# Side-chain changes in a minibinder against an Escherichia coli T3SS component

The binder covers a long, helical face of its target, a component of the type III secretion system (T3SS) of Escherichia coli. Aliphatic and aromatic side chains run along this face, flanked by charged ones. The 71-residue minibinder has three helices, and its second lies along the middle of the site.

Target sequence: MSQTKNRELLDKKIRSEIEVIKKIIAEFDVVKENVNALSEKAKTDPQAAEKLNKLIEGYTYGEERKLYDSALSKIEKTNRDNESSKI

Starting binder sequence: SLVERALREVARLAAENPKNSRRALKILIQLMLNNILLEAMEKTGVGDEKEKEKLKKAVEEEEKELEEVLS

Computed backbone of the complex, before any changes:
């Protein structure tokens, strides 16, 4: 009983960590897909190049970077003993 | 690829030190963001040298921090 229960508990812990990893990767994938799509269109479309410029500025200095980093920090804390506060 | 390597390291740490594994993943994802922005700038010519320099410095700091967390 104890050895089987210990394996089951460890497996649940590993699966829980994989779910956290998937959430963090999902946040990155949203940004990656936007950058990739605009980069392809920017080769031939000046409006896409301007949107890409704004996106890069936002993720380098702006509010978009703050939101991205905040989402990563929130997901990082989700499975801790401490609950994060909502705003 | 890099994501697969990061997942293996995070999974390895998850049983021993889950706080470090999540911190390592956060740093890695921030590093990957900086790199895709730098790559987009280089491929398209969009962006300026101040943005490039800021992101390059961030990458250097993140690589150093990541190595420390994974040690």
């Amino acid at each position: 009983m104890s050895q089987t229960k210990n394996r089951e508990l460890l497996d649940k812990k590993i699966r829980s960590e994989i779910e956290v990893i998937k959430k963090i990767i999902a946040e990155f994938d949203v940004v990656k897909e936007n950058v990739n799509a605009l980069s392809e269109k920017a080769k031939t479309d000046p409006q896409a190049a301007e949107k890409l410029n704004k996106l890069i500025e936002g993720y380098t200095y702006g509010e978009e970077r703050k939101l991205y980093d905040s989402a990563l920090s929130k997901i990082e804390k989700t499975n801790r003993d401490n609950e994060s506060s909502k705003i | 690829s890099l994501v697969e390597r990061a997942l293996r390291e995070v999974a390895r740490l998850a049983a021993e030190n889950p706080k470090n594994s999540r911190r390592a993943l956060k740093i890695l994802i921030q590093l990957m963001l900086n790199n895709i922005l730098l790559e987009a700038m280089e491929k398209t010519g969009v962006g300026d040298e101040k943005e490039k320099e800021k992101l390059k410095k961030a990458v250097e700091e993140e690589e150093k921090e990541l190595e420390e967390v994974l040690s």

Every structure here is a prediction, and all statements about binding derive from computation rather than measurement. Each variant is built on and compared with the working design, the best one up to that point. Changes are always made in the binder.

## Helix 2 and its neighbors

The first variant combines R22→N, A40→Y and K54→N. R22 forms a salt bridge with target E17, A40 grazes target V35 and S39, and K54 rests against target T60 and Y61. The predicted effect is strongly negative, and the model cannot place the binder reliably. Losing the salt bridge may contribute, but the three changes cannot be separated.

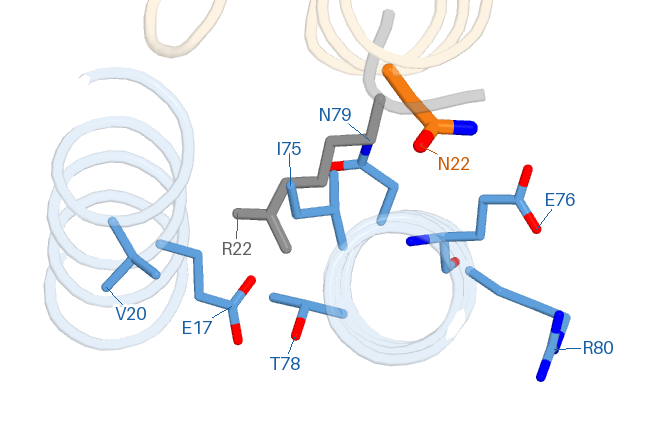
R22→N near target E17, E76 and N79, with the old side chain in gray, the new one in orange and target residues in blue. Throughout, dashed lines are the polar contacts of just the one model drawn; a bond that most other predictions lack is treated as absent in the text.

A40→L enlarges the alanine near target V35 and S39. Predicted binding is essentially unchanged, so A40 stays. The leucine reaches target V35, L55, I56 and Y59, but the binder shifts, and contacts lost elsewhere may cancel the gain.

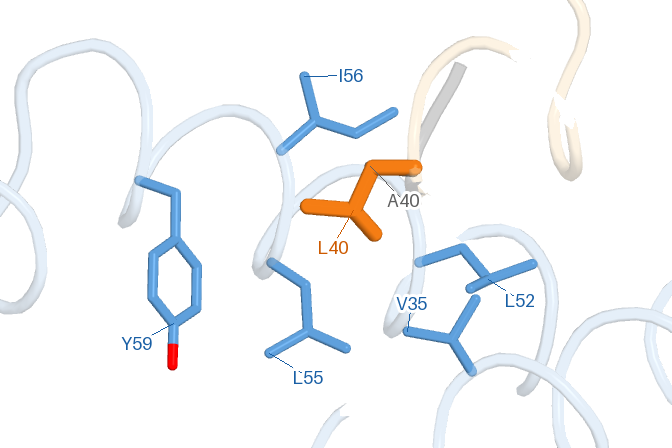
A40→L among target V35, L55, I56 and Y59, with the old binder superimposed on the new pose.

L37→E, K54→R and L55→F alter a leucine touching target I56 and Y59 and two residues beside target T60. The calculation heavily disfavors the combination and yields no dependable pose. A carboxylate against a hydrophobic patch is a plausible cause, though it is not tested alone.

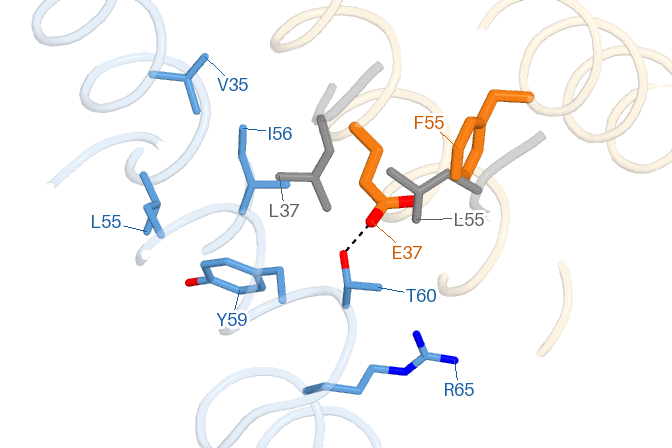
L37→E and L55→F near target I56, Y59 and T60.

I36→L changes a residue lying against target F28, K32 and V35. The modelled interface improves, and this variant becomes the working design. Leucine keeps these partners and adds target V31. It branches farther from the backbone than isoleucine, which probably suits both the helix and this hydrophobic surface.

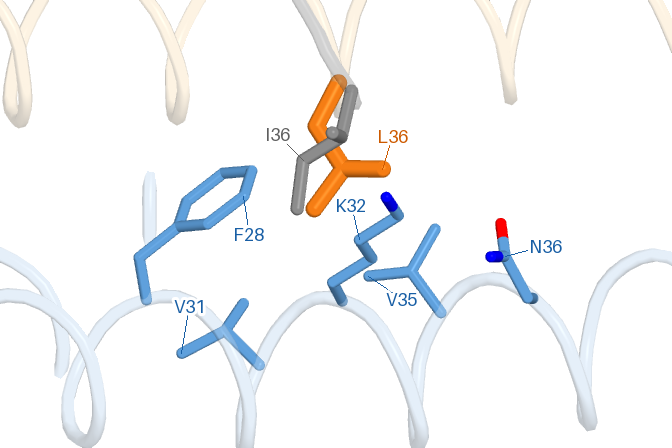
I36→L beside target F28, V31, K32 and V35.

The next variant carries L7→R, Q30→E and V69→A. In the working design, L7 and V69 make no consistent target contact, while Q30 hydrogen-bonds to target D69 and touches target L72. It is predicted to bind more tightly, and all three changes are carried forward. R7 forms a salt bridge with target D29, whereas E30 puts a negative charge near target D69. The bridge may outweigh that repulsion, but no variant isolates it.

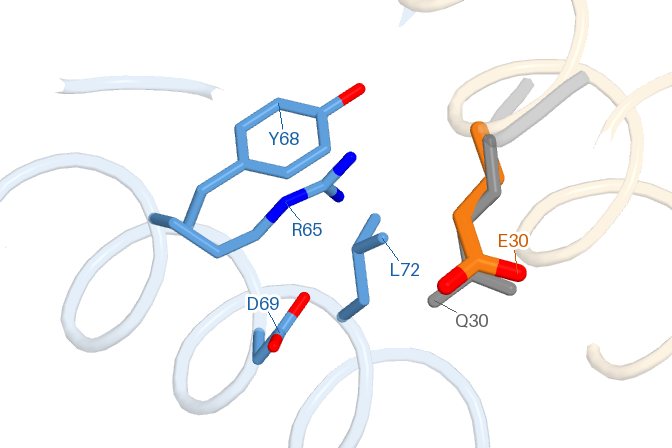
Q30→E near target R65, D69 and L72.

## The loops and the outer helices

D48→K reverses a charge in the loop after helix 2, where the aspartate has no regular target partner. By the model, this variant is less likely to bind, and it is dropped. The lysine finds no partner either. Helix 1 loses contacts with target I14, E17 and I21, suggesting an indirect effect.

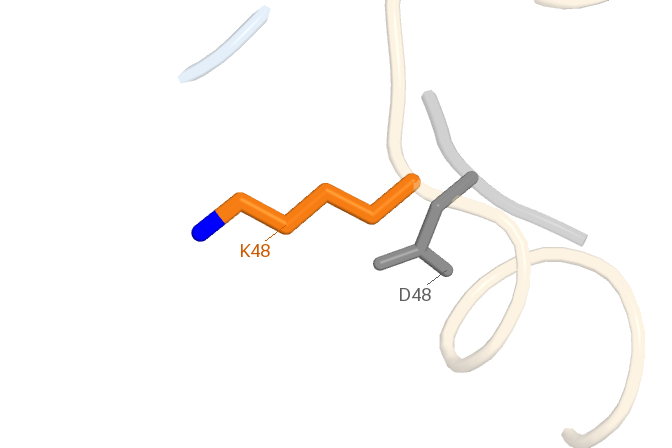
D48→K, with no target residue close enough to be drawn.

A11→Y and E51→I are then combined with D48→K. A11 in helix 1 touches target I18, and E51 in helix 3 lies against target T60 and Y61. The calculation shows no clear preference, so the working design stands. Y11 extends to target I21 and K22, K48 forms a salt bridge with target E57, and I51 also meets that glutamate. These gains may be balanced by losses, including the contact of V10 with target I21.

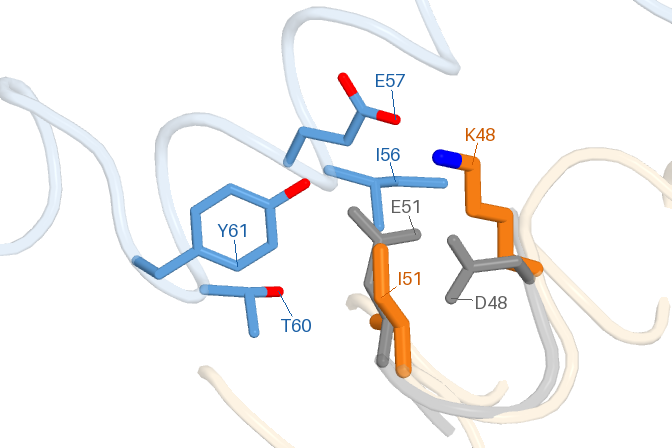
E51→I and D48→K near target E57, T60 and Y61.

E51→I alone replaces the glutamate beside target T60 and Y61. The modelled interface deteriorates. Isoleucine retains both partners and adds target E57, but I29 loses target F28 and L25 loses target I25. Extra hydrophobicity at this edge apparently does not make up for looser central packing.

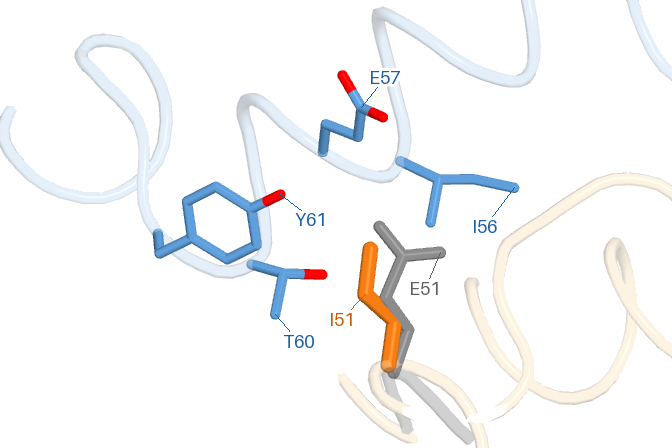
E51→I beside target E57, T60 and Y61.

Another variant joins A11→Y, near target I18, and E51→I, near target T60, with E68→K at a position away from the interface. The predicted effect is neutral. Y11 spreads over target I18, I21, K22 and I25, while K68 makes no lasting contact. The tyrosine's broad hydrophobic face may offset the cost of I51.

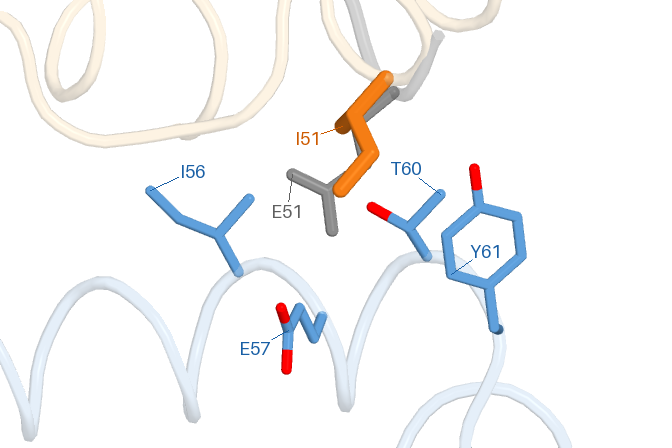
E51→I, in the variant with A11→Y and E68→K, near target T60 and Y61.

A11→Y next accompanies N20→A, in helix 2, and D48→K. Of the old residues, only A11 has a steady partner, target I18. Predicted binding stays about level. Y11 covers the same patch as before, and neither A20 nor K48 engages the target. V10 again loses target I21, so the ring may partly replace existing packing.

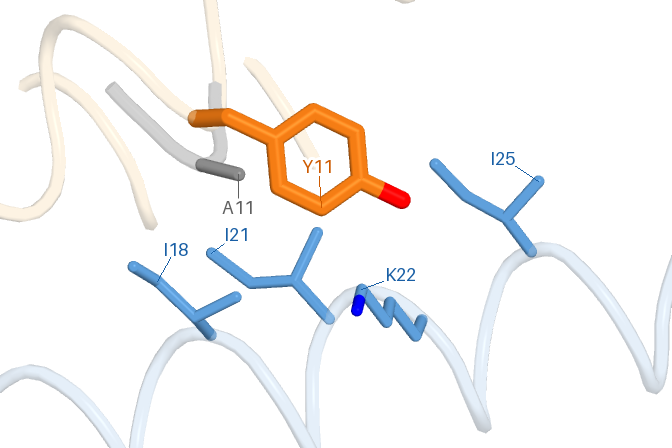
A11→Y against target I18, I21, K22 and I25.

A11→Y and E51→I, at the target I18 and T60 patches, are also tried with N17→D, which alters a loop residue that has no target partner. The model rates this about equal to the working design, which is retained. D17 stays unengaged, Y11 again spans target I18 to I25, and I51 adds target I56 and E57. The wider contact brings no net predicted benefit.

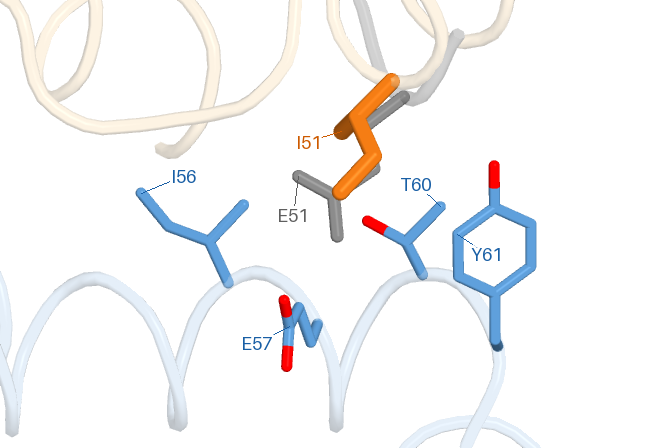
E51→I, in the variant with A11→Y and N17→D, near target I56, E57, T60 and Y61.

N20→A by itself removes an asparagine that does not engage the target. The variant is predicted to bind more weakly. Alanine makes no contact either, and helix 1 loses target I14, E17 and I21. Near the start of helix 2, the asparagine may help organize the binder's own fold. N20→A, D48→K and E51→I are each disfavored alone yet tolerated in combinations containing Y11, which suggests compensation, although A11→Y is never tested singly.

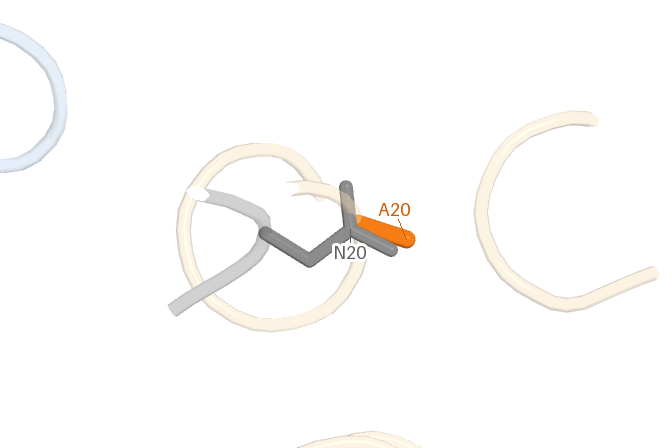
N20→A, with no target residue near enough to be shown.

A14→M lengthens a helix 1 side chain that sits against target E17. The predicted effect is negative. Methionine only brushes target I21, while V10 and A15 lose their contacts. The larger residue probably disturbs the close approach of this helix.

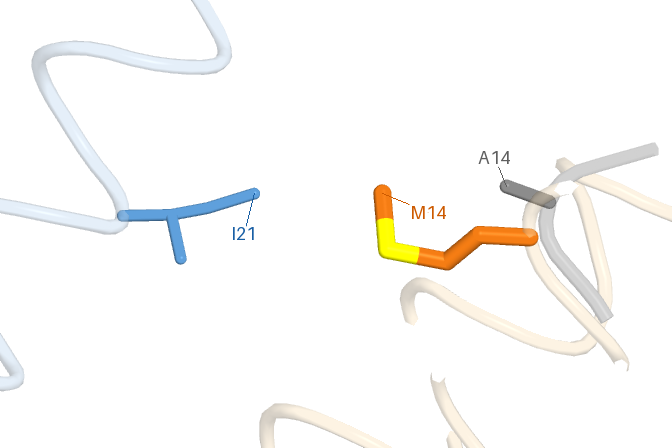
A14→M near target I21, with the old binder superimposed on the new pose.

## The central helix and its flanks

K19→E, R22→V and L25→I all fall early in helix 2. K19 grazes target E83, R22 pairs with target E17 and hydrogen-bonds to the backbone of target I75, and L25 contacts target I21, I24, I25 and I75. The modelled interface deteriorates sharply. V22 keeps only target I75, I25 keeps only target I21, and E19 lies near acidic target E83. Lost polar anchoring and thinner packing probably both matter.

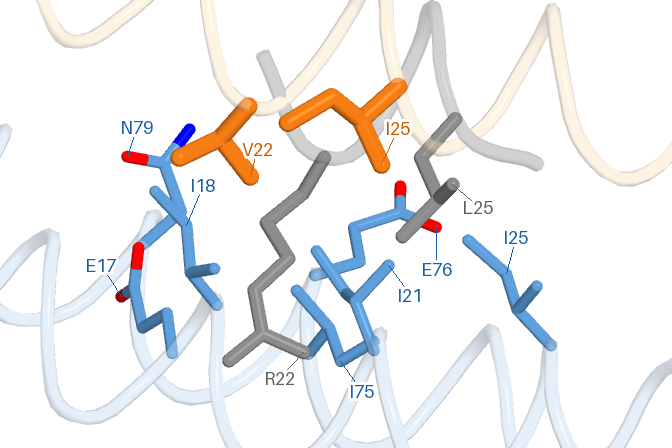
R22→V and L25→I near target E17, I21, I25 and I75.

The following variant contains I29→V, K43→R and L55→F. I29 nestles among target I24, I25, F28, Y68 and L72, while K43 lightly contacts the region of target N36 and L55 skims target T60. It is much less likely to bind, by the model. R43 hydrogen-bonds to target N36 and S39, and F55 settles against target T60, but V29 loses target I24, I25 and F28. Underfilling this hydrophobic center is a likely, though unisolated, cause.

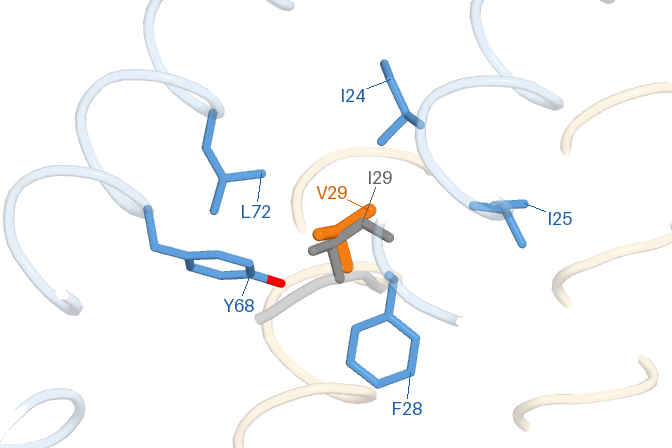
I29→V among target I24, I25, F28, Y68 and L72.

A14→Y, K43→Q and K54→M change residues near target E17, N36 and T60, respectively. The calculation strongly disfavors the set. Y14 hydrogen-bonds to target E17 and touches target I14, yet V10 and A15 lose their partners, as they do with methionine at 14. Q43 makes only marginal contact, and M54 keeps target Y61 but not T60. Bulk at position 14 may again be part of the cost.

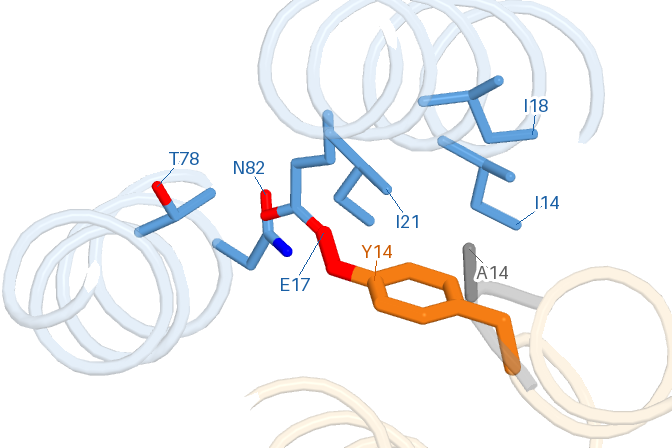
A14→Y near target I14, E17 and I21.

M32→I replaces a methionine lying against target F28. The variant is predicted to bind far more weakly. Isoleucine still touches the ring, but L36 loses it and I29 loses target I25. A rigid, β-branched side chain seems to fit less well here than flexible methionine.

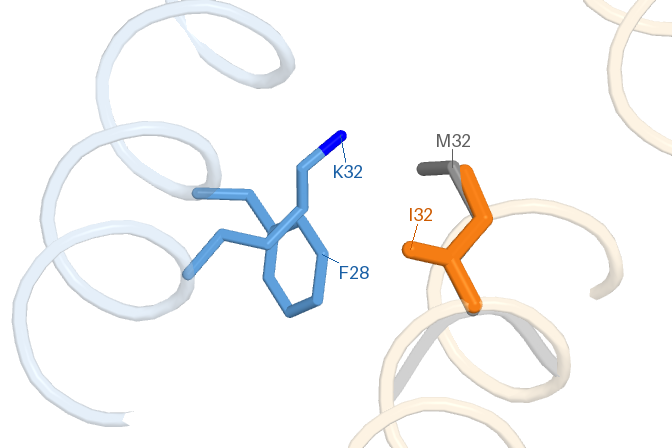
M32→I beside target F28 and K32.

## The complete interface

The best design overall carries I36→L, L7→R, Q30→E and V69→A. The calculation favors it by a wide margin over the starting design and models its interface with confidence.

Final binder sequence: SLVERARREVARLAAENPKNSRRALKILIELMLNNLLLEAMEKTGVGDEKEKEKLKKAVEEEEKELEEALS

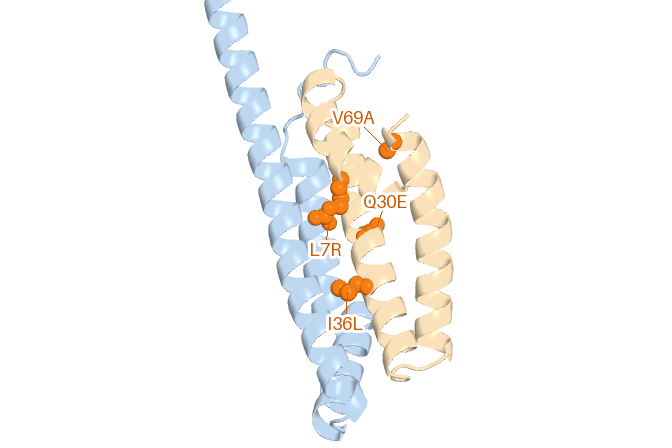
The final complex, with the target in pale blue, the binder in pale orange and side chains that differ from the start as orange spheres.

The predictions favor a close-fitting hydrophobic stripe on helix 2, where binder L25, I29, M32, L33 and L36 cover the surface around target I24, F28 and Y68. Single changes support leucine at 36 and methionine at 32 over isoleucine at either. Combined changes suggest keeping leucine at 25 and isoleucine at 29.

Around this stripe, the favored design pairs positive binder residues with target acids: R7 with D29, R22 with E17 and K26 with E76. It also keeps a small alanine at 14, glutamate at 51, and the noncontacting N20 and D48.

The predictions argue against bulk at binder position 14 and, less directly, against shortening R22 or placing an acid at 37. Larger hydrophobic residues at 11, 40 and 51 add contacts, but no variant carrying them is predicted to bind more tightly.